The target is a bacterial polymerase nucleotidyl transferase domain-containing protein.

Target sequence: MIPPFDSDGHLPPGLHLSDWIEFHERFCIFTHSDCRLQLCHQIERMIEEARASNIVERLIFGGSFVTSKSEPNDFDCVIVLSPGIDYERLQPFQRWVADTREASRRYRGDVFVARANQETLSIYLDFFARNRDGKQVGLIEVTI

Starting nanobody, numbered sequentially along its chain: EVQLVESGGGLVQAGGSLRLSCVASGITSFDHMRAWYRQPPGNERDWVATIYKGATRYADSVKGRFTVSRDNAKNTLYLQMNSLEPEDTATYYCWDSEGEIWGQGTLVTVSS

Predicted complex (target, then binder):
């Protein structure tokens, strides 16, 4: 469940679980925001392809998209891959979500792929759990 | 293959400045997340600063004193450290998201 924004328009600190329906209602339906509609179209495609890949364990969203900002420039997401993947044998449709550069290009967002490596995941989450002023902010994990 | 080499560490008096460099080889993109961490003697590795495109983030203990920057033409990440304190004594490591790798580290010693 996604909590209310604080007085600065940010989620309270922590990792908040959500399904796609709740996420869409909260972040994709803004009056007078064509950019959110465009971003949500790309996010929905990414979620569908992540599910179809069978190699994605978690999807975690941060940045200005998960704030009250009406016109965010992009979205920020960490794709967490399942353990035990044979990266030499990935199919093309799996490679779309298995590489930071490919995912960012394909979905036109700031998409970071964390292989099953806790250190890398922690580095990404440390970056997104703070805004530019150093304030700790919340992140959203959307269920796959 | 991505490799990272840190340099610029050394002995400096408290209040002084140093600039660390991290040269990357094998990187072909400028959209990578790059970070500095440090490991004080006998302690765990602590986050220092991160840069992604034009966005920067700093640990509270270094904010206002340290500046992270990058030169994409030279594939180099910098850490400008000003107003150094003895508590900044550590081995400084750079990290890059493309290879999910660390450099070898460069030692900074700040004497009182």
């Amino acid at each position: 469940m996604i909590p209310p924004f604080d007085s600065d328009g940010h989620l309270p600190p922590g990792l908040h679980l959500s399904d796609w329906i709740e996420f869409h209602e909260r972040f994709c339906i803004f009056t007078h925001s064509d950019c959110r509609l465009q971003l949500c179209h790309q996010i929905e495609r990414m979620i569908e392809e992540a599910r179809a890949s069978n190699i994605v364990e978690r999807l975690i969203f941060g940045g200005s998209f998960v704030t009250s900002k009406s016109e965010p420039n992009d979205f920020d997401c960490v794709i967490v891959l399942s353990p035990g993947i044979d990266y030499e044998r990935l199919q093309p449709f799996q490679r779309w979500v298995a590489d930071t550069r490919e995912a960012s290009r394909r979905y036109r967002g700031d998409v970071f792929v964390a292989r099953a490596n806790q250190e890398t995941l922690s580095i990404y989450l440390d970056f997104f759990a703070r805004n530019r002023d150093g304030k700790q902010v919340g992140l959203i994990e959307v269920t796959i | 293959e991505v490799q990272l080499v840190e340099s610029g560490g050394g002995l400096v008096q408290a209040g002084g400045s140093l600039r660390l460099s991290c040269v990357a080889s094998g990187i072909t993109s400028f959209d990578h997340m790059r970070a500095w961490y440090r490991q004080p003697p006998g302690n765990e590795r602590d986050w220092v600063a991160t840069i992604y495109k034009g966005a920067t983030r700093y640990a509270d203990s270094v904010k206002g004193r340290f500046t992270v920057s990058r030169d994409n033409a030279k594939n180099t990440l910098y850490l400008q450290m000003n107003s150094l304190e003895p508590e900044d004594t550590a081995t400084y490591y750079c990290w890059d998201s493309e290879g999910e790798i660390w450099g070898q580290g460069t030692l900074v010693t700040v004497s009182s």

Every structure and binding outcome here is predicted by computation rather than measured.

## Candidate 1

How is G54T+E100Q predicted to fare against the template, meaning the best design so far?

Result: About equally, so the template stays. Position 54 in CDR2 makes no lasting contact either way. In CDR3, Q100 gives up glutamate's salt bridge with target R115, but keeps the hydrogen bond to target T120 and adds one to the V113 backbone. A neutral polar side chain seems acceptable here.

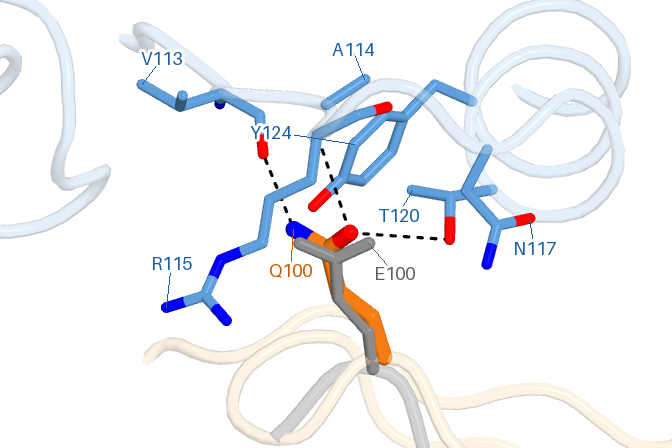
E100Q near target V113, R115 and T120, with the old side chain gray, the new one orange and target residues blue. Only one of the repeated predictions is pictured each time, with dashes for its possible hydrogen bonds; the text follows the consensus of the predictions, so the two can differ.

## Candidate 2

Is K53G worth synthesizing for tighter binding?

Result: No, it is predicted to bind worse and is dropped. K53 in CDR2 forms a salt bridge with D110 on a target strand. Glycine has no side chain to reach it, which suggests that the charge pair matters.

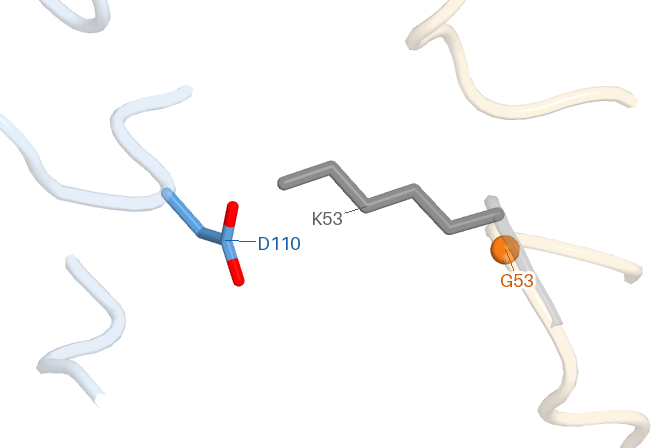
K53G beside target D110.

## Candidate 3

Does T50Q+R57A damage predicted binding?

Result: It does, severely, and the template stays. Both CDR2 residues originally rest against target F127, and R57 also hydrogen-bonds to the backbone of target R130 and N131. The candidate cannot be placed reliably on the target, so its contacts are unknown and neither substitution can be singled out.

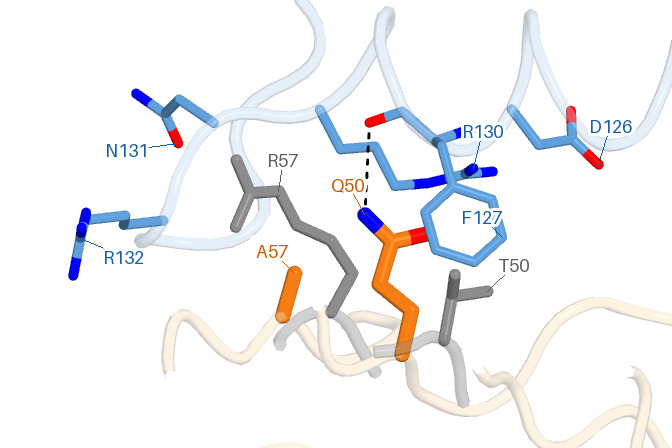
T50Q+R57A with target F127, R130, N131 and R132.

## Candidate 4

Is predicted binding up, down or flat after S29Y?

Result: Up, and this becomes the template. S29 in CDR1 has no stable contact, whereas tyrosine lies against R101 on a target helix. Aromatic rings pair well with arginine's flat, charged end, which may explain the gain.

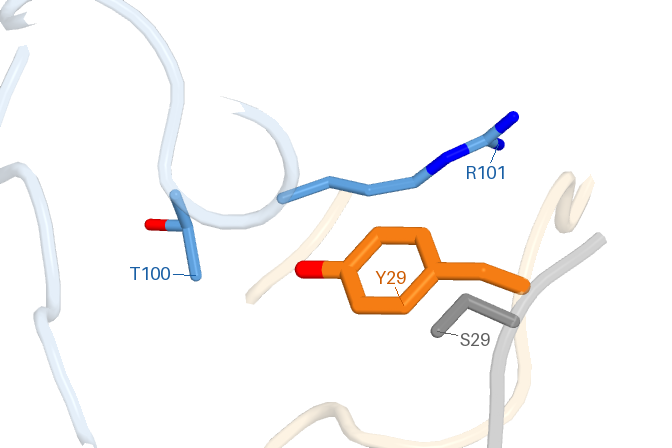
S29Y near target T100 and R101.

## Candidate 5

How does Y52R+W95S compare with the template in the prediction?

Result: Far worse, so it is dropped. In CDR2, R52 trades tyrosine's hydrogen bond to target D110 for salt bridges with D76 and D110. In CDR3, serine loses all of tryptophan's packing against target T120, I123 and Y124. Binder E98 also approaches the like-charged target D99. The lost packing is a plausible cause, though it is not tested alone.

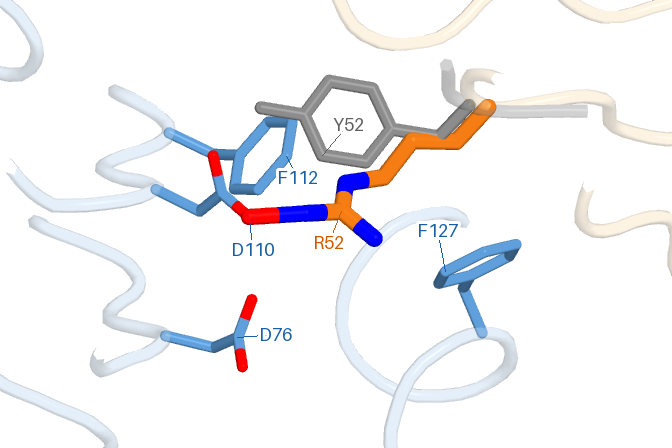
Y52R among target D76, D110, F112 and F127.

## Candidate 6

Would R57L be worth making to tighten binding?

Result: No, predicted binding is worse, and R57 stays. Leucine still touches target F127 and R132, but its nonpolar side chain cannot replace arginine's hydrogen bonds to the R130 and N131 backbone. This target loop appears to need a polar partner.

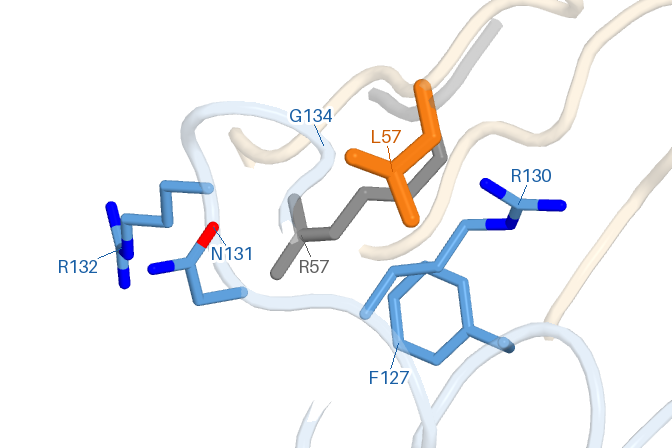
R57L beside target F127, R130, N131 and R132.

## Candidate 7

Is E100W expected to harm binding?

Result: Yes, greatly, and it is dropped. E100 sits against target R115 and hydrogen-bonds to T120. Tryptophan instead lies along target V113, A114 and R115, leaving T120 behind. The new packing seems a poor exchange for the hydrogen bond that both glutamate and glutamine provide.

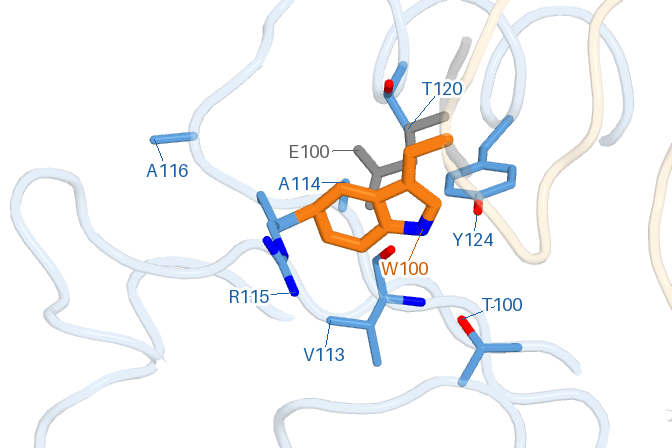
E100W near target V113, A114, R115 and T120.

## Candidate 8

Which way does predicted binding move after Y52F+W95E?

Result: Sharply down, so the template stays. The nanobody docks differently, with F52 among target F112, I123, Y124, F127 and F128 and no hydrogen bond to D110. Glutamate at 95 keeps none of tryptophan's contacts. Losing W95 is a feature shared with candidate 5, but both also change position 52.

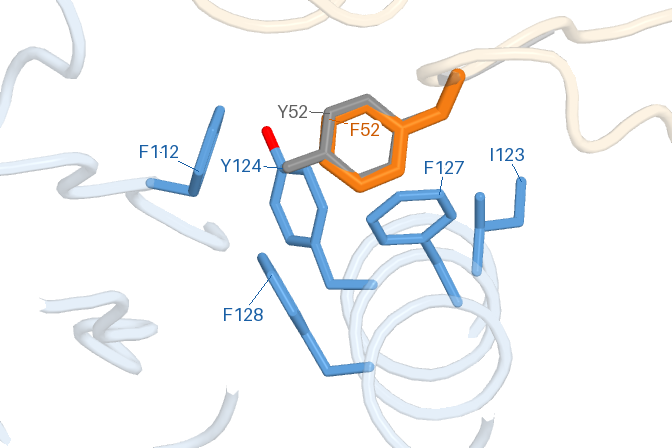
Y52F with target F112, Y124, F127 and F128, the old binder overlaid on the new pose.

## Candidate 9

How does M33K+R57L fare in the prediction?

Result: Far worse than the template, and it is dropped. No dependable binding position emerges. M33 in CDR1 normally nestles among target F112, Y124, F127 and F128. R57L alone costs less, so lysine probably adds to the damage by bringing a charge into this hydrophobic patch.

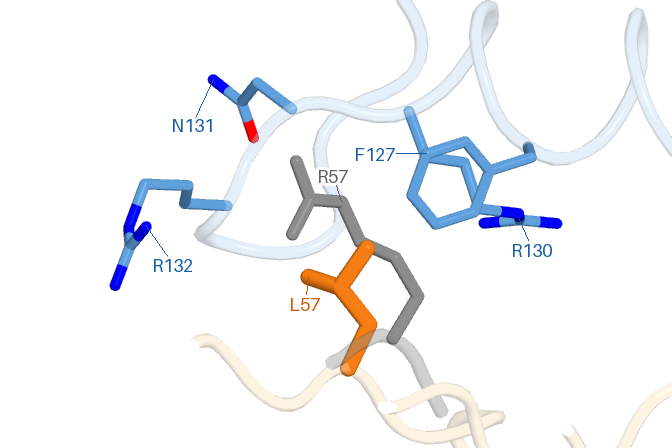
R57L near target F127, R130, N131 and R132.

## Candidate 10

Does S97R merit synthesis as a tighter binder?

Result: No, it is predicted to bind far worse and is dropped. S97 in CDR3 touches target Y124, and arginine reaches F112 as well. Meanwhile binder T28 loses its hydrogen bonds to target R101, and binder M33 leaves F128. A long, charged side chain may be hard to accommodate beside these rings.

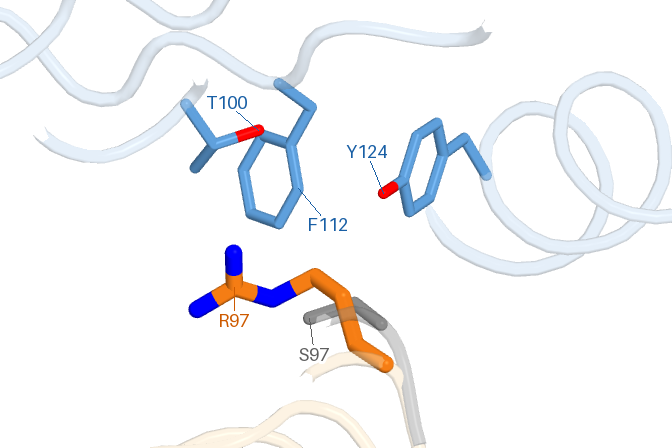
S97R beside target F112 and Y124.

## Candidate 11

Does Y52N hurt predicted binding?

Result: It doesn't; binding holds about level, and the template keeps Y52. Asparagine preserves the hydrogen bond to target D110 and still touches F112 and F127. The aromatic ring therefore seems dispensable when those contacts survive.

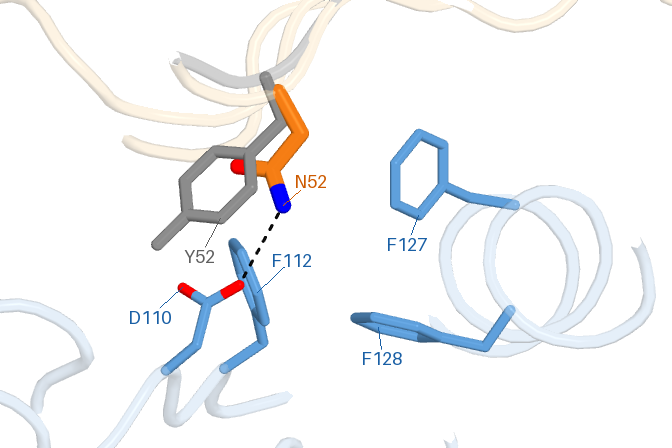
Y52N with target D110, F112 and F127.

## Candidate 12

After S97F, is predicted binding up, down or flat?

Result: Far down, so the template stays. Phenylalanine extends serine's contact with target Y124 to T120 and I123, while binder W47 loses target R130 and binder R57 loses target R132. Binder W95 already covers that part of the helix, so another ring may crowd it.

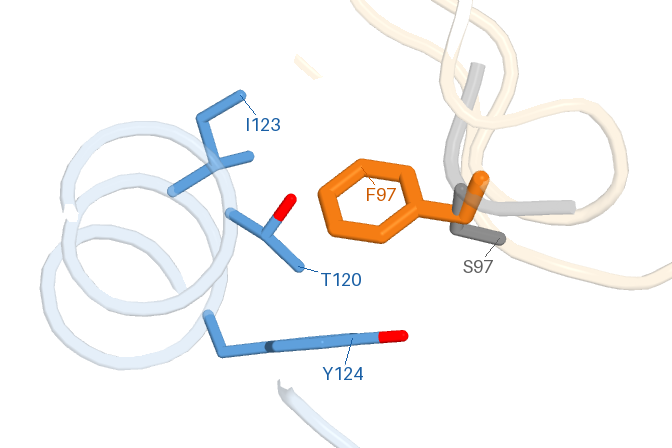
S97F against target T120, I123 and Y124.

## Candidate 13

How is K53N+E100F expected to compare with the template?

Result: Far worse, and it is dropped. N53 loses the salt bridge with target D110. F100 still touches target R115 and T120 but cannot hydrogen-bond to T120. These losses echo K53G and E100W, so both may contribute.

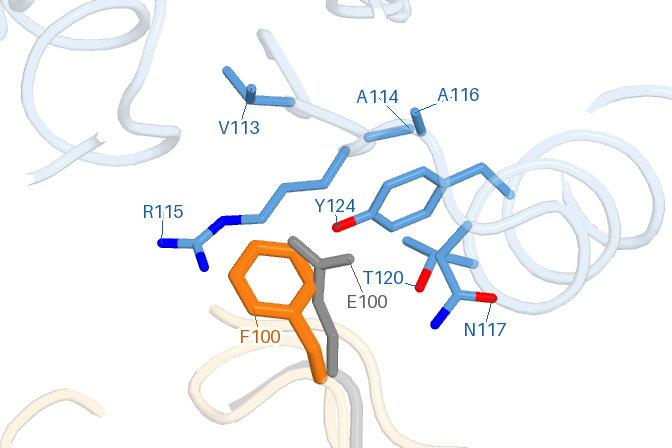
E100F near target R115, T120 and Y124.

## Candidate 14

Is S97Q worth making if the goal is tighter binding?

Result: Likely yes; predicted binding improves, and it becomes the template. Glutamine keeps serine's contact with target Y124, adds a hydrogen bond to it and reaches F112. Binder D60 also gains a salt bridge with target R130. Uncharged unlike arginine and slimmer than phenylalanine, glutamine may suit a tight site beside the tyrosine hydroxyl.

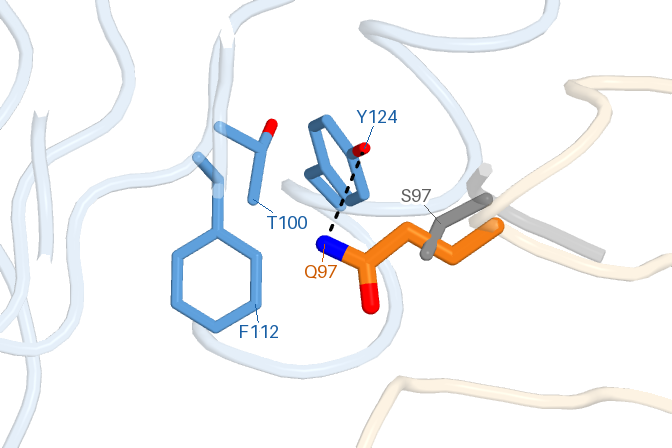
S97Q beside target F112 and Y124.

## Candidate 15

Does F30L+H32N damage predicted binding?

Result: It doesn't; binding improves, and both substitutions enter the template. Neither original CDR1 residue holds a consistent contact, nor does L30. N32, however, hydrogen-bonds to target R101, and binder D31 gains a salt bridge with it as binder T28 loses a hydrogen bond there. A better fit around R101 may explain the gain, though neither substitution is tested alone.

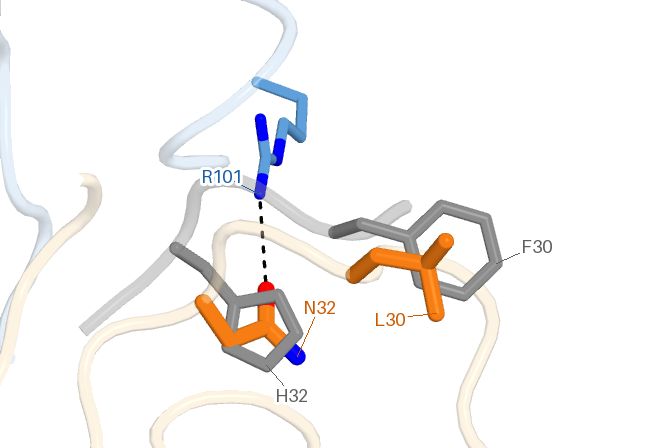
F30L+H32N near target R101.

## The overall best design

Candidate 15 carries S29Y+F30L+H32N+S97Q. It is predicted to bind far better than the starting nanobody, with a confidently modelled interface.

Final sequence: EVQLVESGGGLVQAGGSLRLSCVASGITYLDNMRAWYRQPPGNERDWVATIYKGATRYADSVKGRFTVSRDNAKNTLYLQMNSLEPEDTATYYCWDQEGEIWGQGTLVTVSS

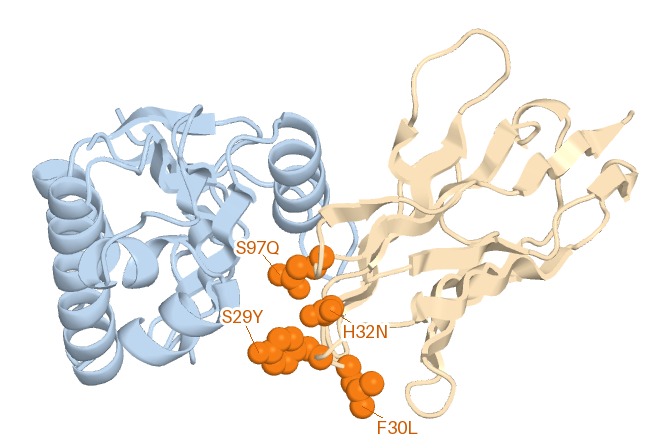
The whole final complex, with the target pale blue, the binder pale orange and side chains that differ from the start as orange spheres.

## What does this target want from a binder?

The predictions favor hydrophobic cover for target F112, I123, Y124 and F127, supplied by binder M33 and W95 with help from T50 and framework residues Y37 and W102.

Around that core, they favor specific polar partners. Binder position 53 needs a positive charge for target D110, and position 52 can hydrogen-bond to the same residue as tyrosine or asparagine. Arginine at 57 holds the backbone of target R130 and N131. Glutamine at 97 suits target Y124, and glutamate or probably glutamine at 100 suits target T120. In CDR1, aromatic Y29, acidic D31 and polar N32 surround target R101.

The predictions disfavor aromatic rings at binder positions 97 and 100, arginine at 97, and removing the charged side chains at 53 or 57. Lysine at 33 and polar replacements for W95 also look costly, although they appear only alongside other substitutions.